# Engineering a nanobody against a Streptomyces cupin

The target was a cupin type-2 domain-containing protein from Streptomyces, possibly a single domain of it. Its binding site combined residues on beta strands with neighbouring loops, one of them rich in proline.

Target sequence: MYSDDVDSTLLANGTVDAGLSVRTRGRTRVALHRIDVPAGADSGWHYHPGPVIAVVASGTVTRTLADGTVQTTGAGGVIVELEGPDRVHHFHNYGPRPLTIYALYLPPADAPLFCPAPAPDQTPGPDRPDSEPGSR

Starting nanobody: QVQLQESGGGLVQPGGSLRLSCIASGRLSSNTQIGWFRQVPGKERTFVSGILEGGDFVYYVNSVKGRFTISRDRAKNTVYLQMNSLKPEDTAVYYCAAFDNIFKPDYWGQGTQVTVSS

Modelled complex:
Amino acid sequence: MYSDDVDSTLLANGTVDAGLSVRTRGRTRVALHRIDVPAGADSGWHYHPGPVIAVVASGTVTRTLADGTVQTTGAGGVIVELEGPDRVHHFHNYGPRPLTIYALYLPPADAPLFCPAPAPDQTPGPDRPDSEPGSR
Amino acid sequence: QVQLQESGGGLVQPGGSLRLSCIASGRLSSNTQIGWFRQVPGKERTFVSGILEGGDFVYYVNSVKGRFTISRDRAKNTVYLQMNSLKPEDTAVYYCAAFDNIFKPDYWGQGTQVTVSS
Repeated sequence: MYSDDVDSTLLANGTVDAGLSVRTRGRTRVALHRIDVPAGADSGWHYHPGPVIAVVASGTVTRTLADGTVQTTGAGGVIVELEGPDRVHHFHNYGPRPLTIYALYLPPADAPLFCPAPAPDQTPGPDRPDSEPGSR
Repeated sequence: QVQLQESGGGLVQPGGSLRLSCIASGRLSSNTQIGWFRQVPGKERTFVSGILEGGDFVYYVNSVKGRFTISRDRAKNTVYLQMNSLKPEDTAVYYCAAFDNIFKPDYWGQGTQVTVSS
């Protein structure tokens, strides 16, 4: 029911247990996206020119990072992506239902929200054993 | 809708230069990116270079930095890719693409062939 009072809707909610520190330098553009990812769809490899804070509203996102680490984040999860061309990542919706994410972008004012990039070289270094849990 | 048309491909010897053009029309926002991708037969299209419609931000994959320059002429709605010091491994079909607020290109041109051989 609508009234004369302020009306609000909570779009997504999450918690960061380790604390949250995000810093920008200079003129910063602030953008908020609702991202709807159909079942089976993916982002392609990319990085961001500025930090991104995202909250998963529904579904589960699977992210592969530059070093090959795979992370899954369900509804109520928070994703913090730091900036830079060395932080290339990819997300995918492996679930059977649509994935919805609300993402807050904080790029330099003259930069895009994301930059496409080639897939990174994920060959482990000499001192990283292949038996590490979660590498798959 | 965004419509893209490439031109400027051709045959060139190693060490030579070509300039590709991409005429973009339709609704472009300040967040739209125009980029160049290339495809070798039997492989997926791979990113080469991009430019933000609403600013002067440009970026390149490492294999073309220092050799390729992306630029634009806003009056002609045209994005250019100046390709210098061409190598045989630059041989590909080059596509212009547009990113309209998503992570993958929404719109593609028809492609233009670049062949680098003696």

Residues are numbered sequentially along each chain, not by an antibody scheme. All structures and outcomes came from computational prediction, with nothing measured in a laboratory.

## Trial 1: Phe57 to Glu

In CDR2, the nanobody's Phe57 lay against the target's Pro49, Ala111, Pro112 and Cys115. With Glu in its place, predicted affinity decreased sharply from that of the starting design. No reliable pose emerged, plausibly because a carboxylate is costly to bury in a nonpolar patch.

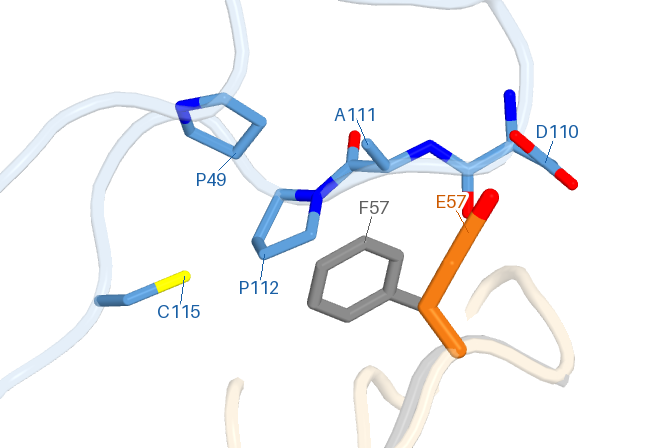
Phe57 (gray) to Glu (orange), overlaid on the earlier pose, with target Pro49, Ala111, Pro112 and Cys115 in blue. These views use one predicted model apiece and draw its polar contacts as dashes; the description keeps to bonds found in a majority of the models.

## Trial 2: Asn101 to Leu

Asn101 in CDR3 only grazed the target's His33. The Leu variant greatly underperformed the starting design in silico. Leu made the same marginal contact, so the contacts did not explain the loss.

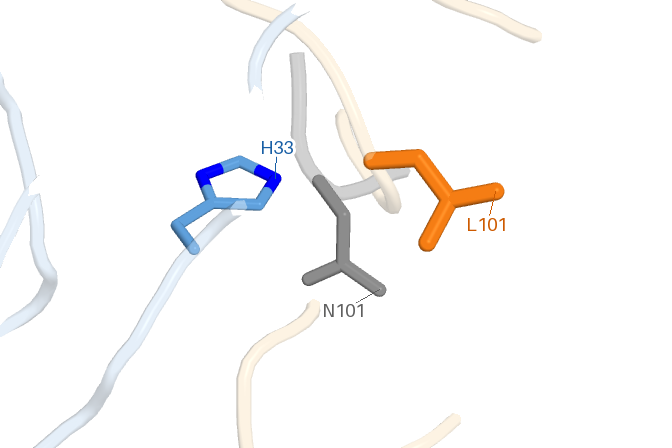
Asn101 to Leu beside target His33.

## Trial 3: Gln33 to Met

Gln33 in CDR1 rested on the target's Pro112 and hydrogen-bonded to the backbone of its Phe114. The Met variant was expected to be a much weaker binder than the starting design. It could not be placed with confidence, perhaps because Met lacks the amide that made the backbone bond.

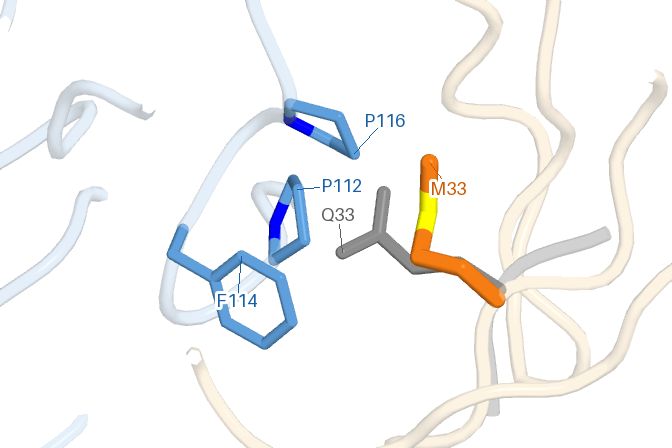
Gln33 to Met near target Pro112, Phe114 and Pro116.

## Trial 4: Phe103 to His

Phe103 in CDR3 occupied a pocket lined by the target's Ile35, Ser43, His46, Phe91 and Phe114. Substituting His decreased predicted affinity, leaving the starting design as the running best. His hydrogen-bonded to target His46 and Tyr105 but lost Ile35 and Phe114. The lost nonpolar packing probably outweighed both these bonds and some added framework contacts.

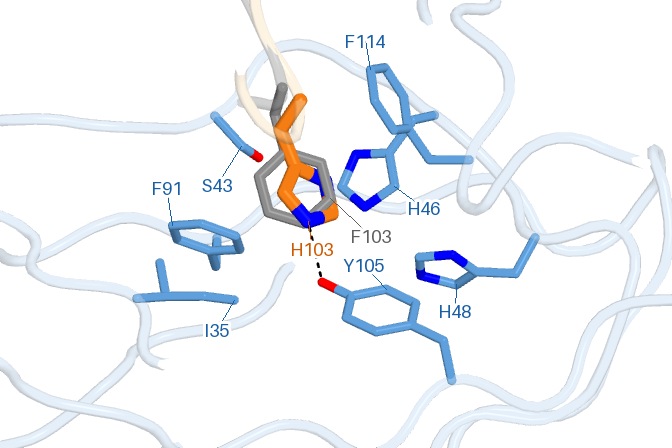
Phe103 to His among target Ile35, His46, Phe91, Tyr105 and Phe114.

## Trial 5: Leu52 to Tyr

Leu52 in CDR2 touched the target's Ala111 and Pro112. The Tyr variant outperformed the starting design in silico and became the running best. Tyr kept both contacts, reached target Asp110 and hydrogen-bonded to target Arg29. A hydroxyl-bearing side chain seemed to suit this partly polar surface.

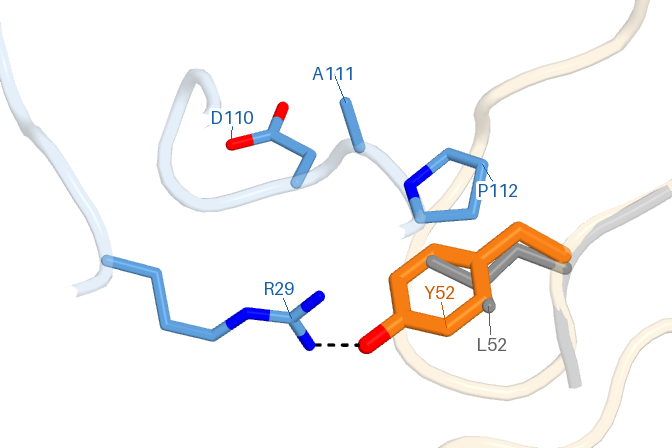
Leu52 to Tyr, with the old binder overlaid on the new pose, near target Arg29, Asp110, Ala111 and Pro112.

## Trial 6: Phe103 to Leu

Phe103, still in the pocket around the target's His46 and Phe91, was changed to Leu. Predicted affinity stayed about level with the running best, and Phe was retained. The pose shifted: Leu met target Val37 and Phe91, while the nanobody's Ile102 took up contacts with target His46, Phe91 and Phe114. This repacking may have offset the missing ring and a lost salt bridge between nanobody Lys104 and target Asp42.

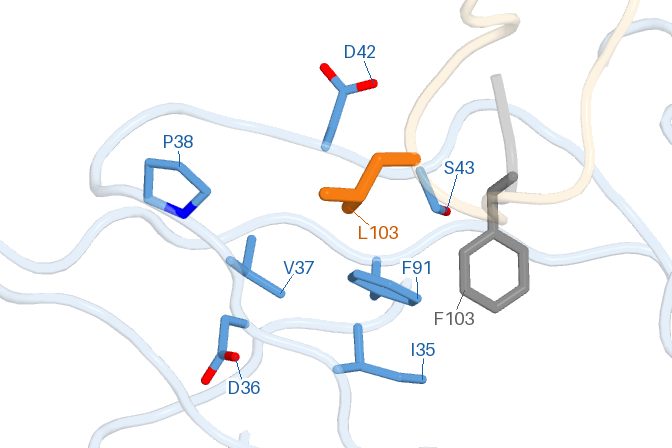
Phe103 to Leu with target Ile35, Val37, Asp42 and Phe91.

## Trial 7: Gly55 to Ile

Gly55 in CDR2 lay just within reach of the target's Asp110. With Ile there, the design fell far below the running best in silico. Its pose was uncertain, but a branched side chain may have crowded the target or strained a turn that needed glycine's flexibility.

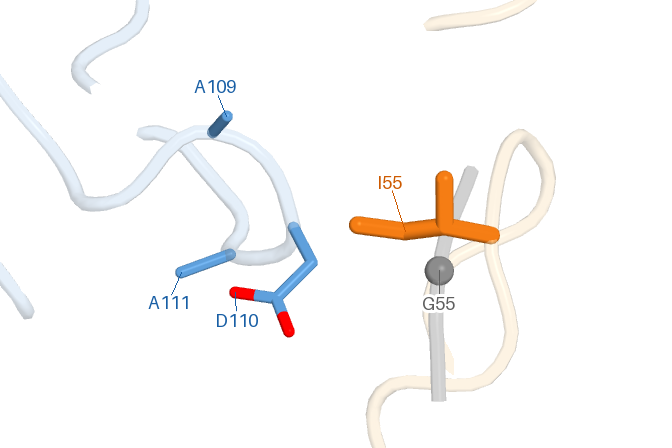
Gly55 to Ile beside target Ala109, Asp110 and Ala111.

## Trial 8: Phe103 to Tyr

Phe103, whose neighbours included the target's Ile35, Phe91 and Phe114, was replaced by Tyr. Predicted affinity increased, and the substitution joined Tyr52 in the running best. Tyr kept the pocket contacts except Ile35, added target His48 and hydrogen-bonded to target Tyr105. Meanwhile, nanobody Ile102 settled against target Ile35 and Phe114, and nanobody Phe47 reached target Ala117. Since His had also bonded to Tyr105, the likely advantage was making that bond while preserving nonpolar packing.

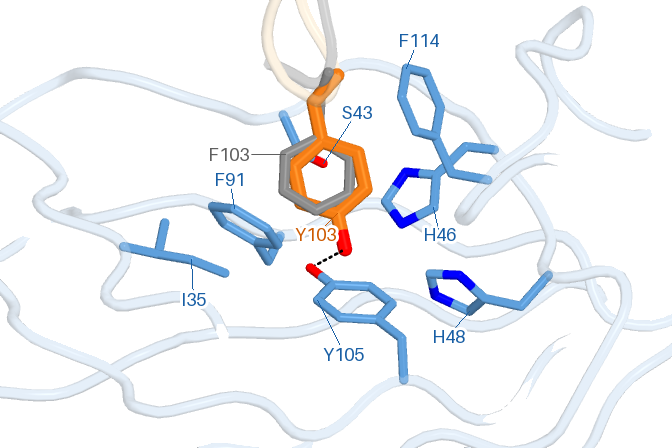
Phe103 to Tyr among target His46, His48, Phe91, Tyr105 and Phe114.

## Trial 9: Phe57 to Tyr

Phe57 covered the target's Pro49, Ala111, Pro112 and Cys115. The Tyr variant roughly matched the running best in silico and was not kept. It made the same contacts, suggesting that the ring did the work and the hydroxyl added little.

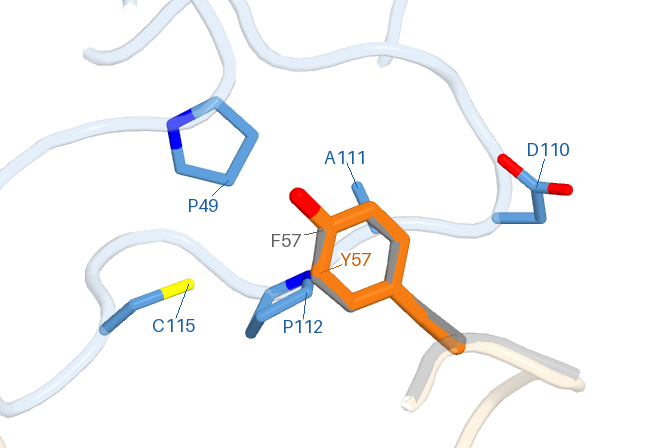
Phe57 to Tyr with target Pro49, Ala111, Pro112 and Cys115.

## Trial 10: Phe99 to Tyr

Phe99 in CDR3 leaned on the target's Phe114 and Pro116. Tyr left predicted affinity essentially unchanged, so Phe stayed. Both contacts persisted, and the hydroxyl apparently found no partner on the target.

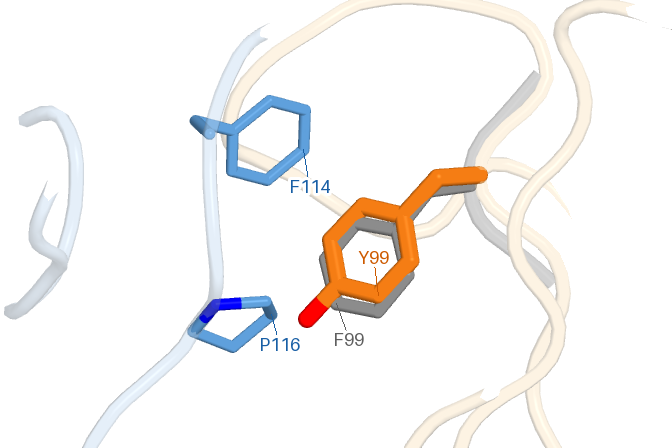
Phe99 to Tyr beside target Phe114 and Pro116.

## Trial 11: Glu53 to Trp

Glu53 in CDR2 had no consistent contact with the target. The Trp variant was expected to bind about as well as the running best and was set aside. Trp also made no lasting contact, which probably explained why so large a chemical change mattered so little.

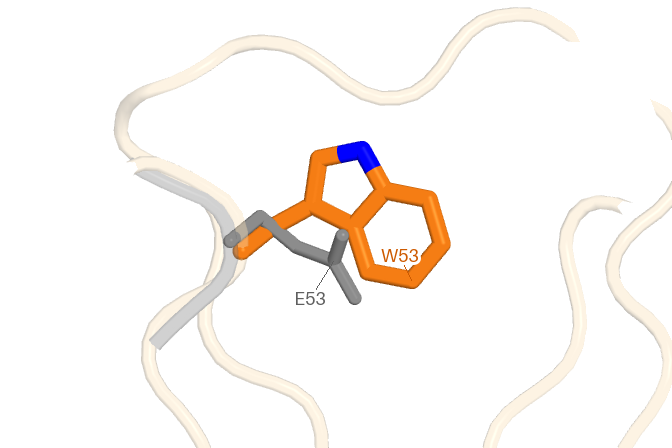
Glu53 to Trp, with no target residue near enough to draw.

## Trial 12: Tyr52 to Ser

Tyr52 hydrogen-bonded to the target's Arg29 and lay along its Asp110, Ala111 and Pro112. Ser performed comparably in silico, and the running best kept Tyr. Ser lost the packing but bonded to the Asp110 backbone, while the nanobody's Asn31 regained its original hydrogen bond to Arg29. Polar bonding may therefore have mattered more here than bulk.

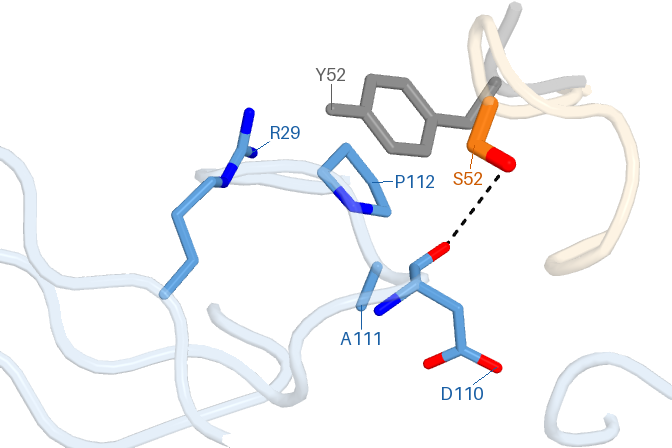
Tyr52 to Ser near target Arg29, Asp110, Ala111 and Pro112.

## Trial 13: Asn31 to Gly

In the running best, Asn31 of CDR1 merely brushed the target's Arg29. Predicted affinity held steady with Gly, which was not carried forward. Gly made no stable contact, but with nanobody Tyr52 engaging Arg29, there was probably little to lose.

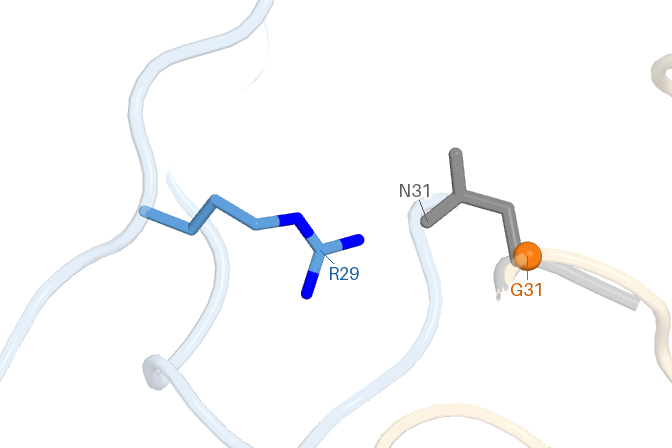
Asn31 to Gly near target Arg29.

## Trial 14: Tyr103 to Lys

Tyr103 sat in the aromatic pocket, hydrogen-bonded to the target's Tyr105. The Lys variant was expected to be a weaker binder than the running best. Lys only skimmed target Ser43. Nanobody Ile102 exchanged target Ile35 for His46, and nanobody Lys104 lost its packing and backbone hydrogen bond with target Asp42. A flexible, charged chain was likely a poor match for the pocket's rings.

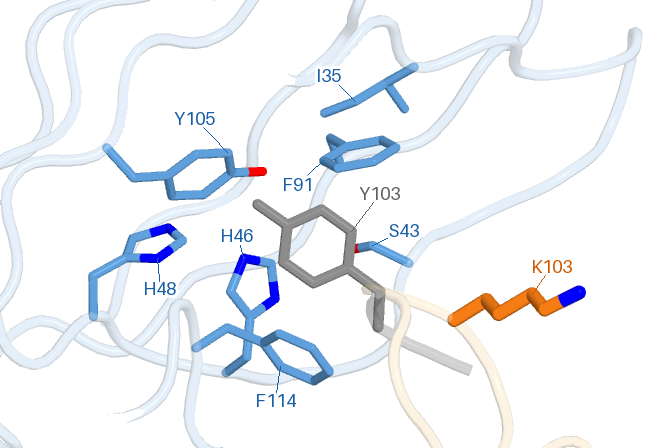
Tyr103 to Lys with target Ser43, His46, Phe91, Tyr105 and Phe114.

## Trial 15: Ile102 to Pro

Ile102 in CDR3 contacted the target's Ile35 and Phe114. The Pro variant was on a par with the running best in silico and did not replace it. Pro retained only Phe114, and nanobody Phe47 lost target Ala117, suggesting that the forfeited contacts contributed little.

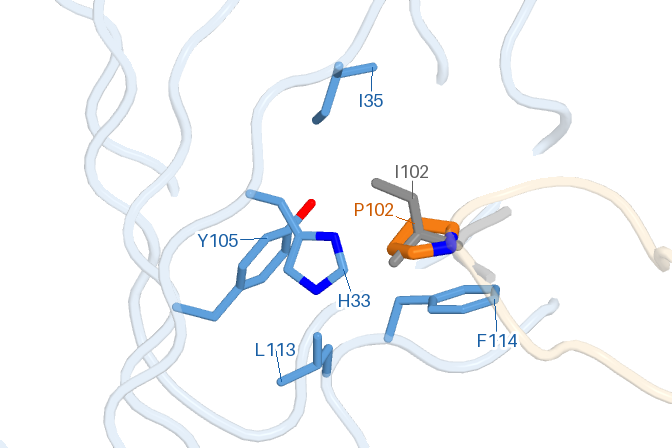
Ile102 to Pro near target His33, Ile35 and Phe114.

## The resulting design

The overall best design came from trial 8 and carried Leu52 to Tyr and Phe103 to Tyr. It was expected to be a much stronger binder than the starting nanobody, and its interface was modelled with confidence.

Final sequence: QVQLQESGGGLVQPGGSLRLSCIASGRLSSNTQIGWFRQVPGKERTFVSGIYEGGDFVYYVNSVKGRFTISRDRAKNTVYLQMNSLKPEDTAVYYCAAFDNIYKPDYWGQGTQVTVSS

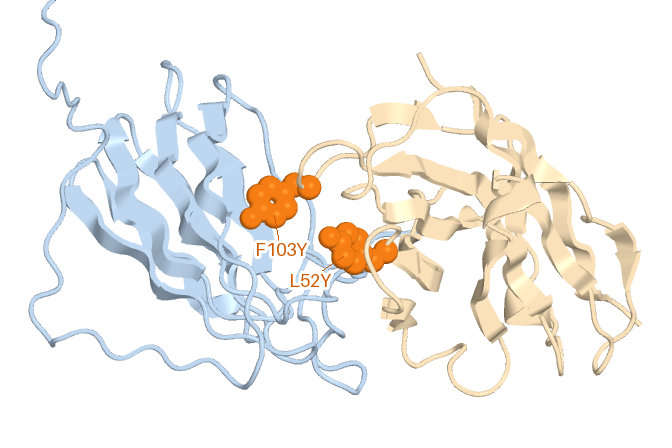
The final complex, with the target pale blue, the nanobody pale orange and the substituted Tyr52 and Tyr103 side chains as orange spheres.

## What the target wants from a binder

The predictions favored Tyr at nanobody position 103, where it both packed into the aromatic pocket and bonded to target Tyr105. Beside it, nanobody Lys104 paired with target Asp42, although that position was never varied. At position 52 they favored a hydrogen-bonding side chain, Tyr or Ser, facing target Arg29 and Asp110.

Along the target's proline-rich loop, they favored Gln at nanobody position 33 and accepted either Phe or Tyr at 57 and 99. The nanobody's Phe47, Tyr59 and Val61 also covered this loop but went untested. Positions 31, 53 and 102 each tolerated the one substitution tried.

The predictions argued most strongly against Glu at nanobody position 57, Met at 33, Ile at 55 and Leu at 101, and also disfavored His or Lys at 103.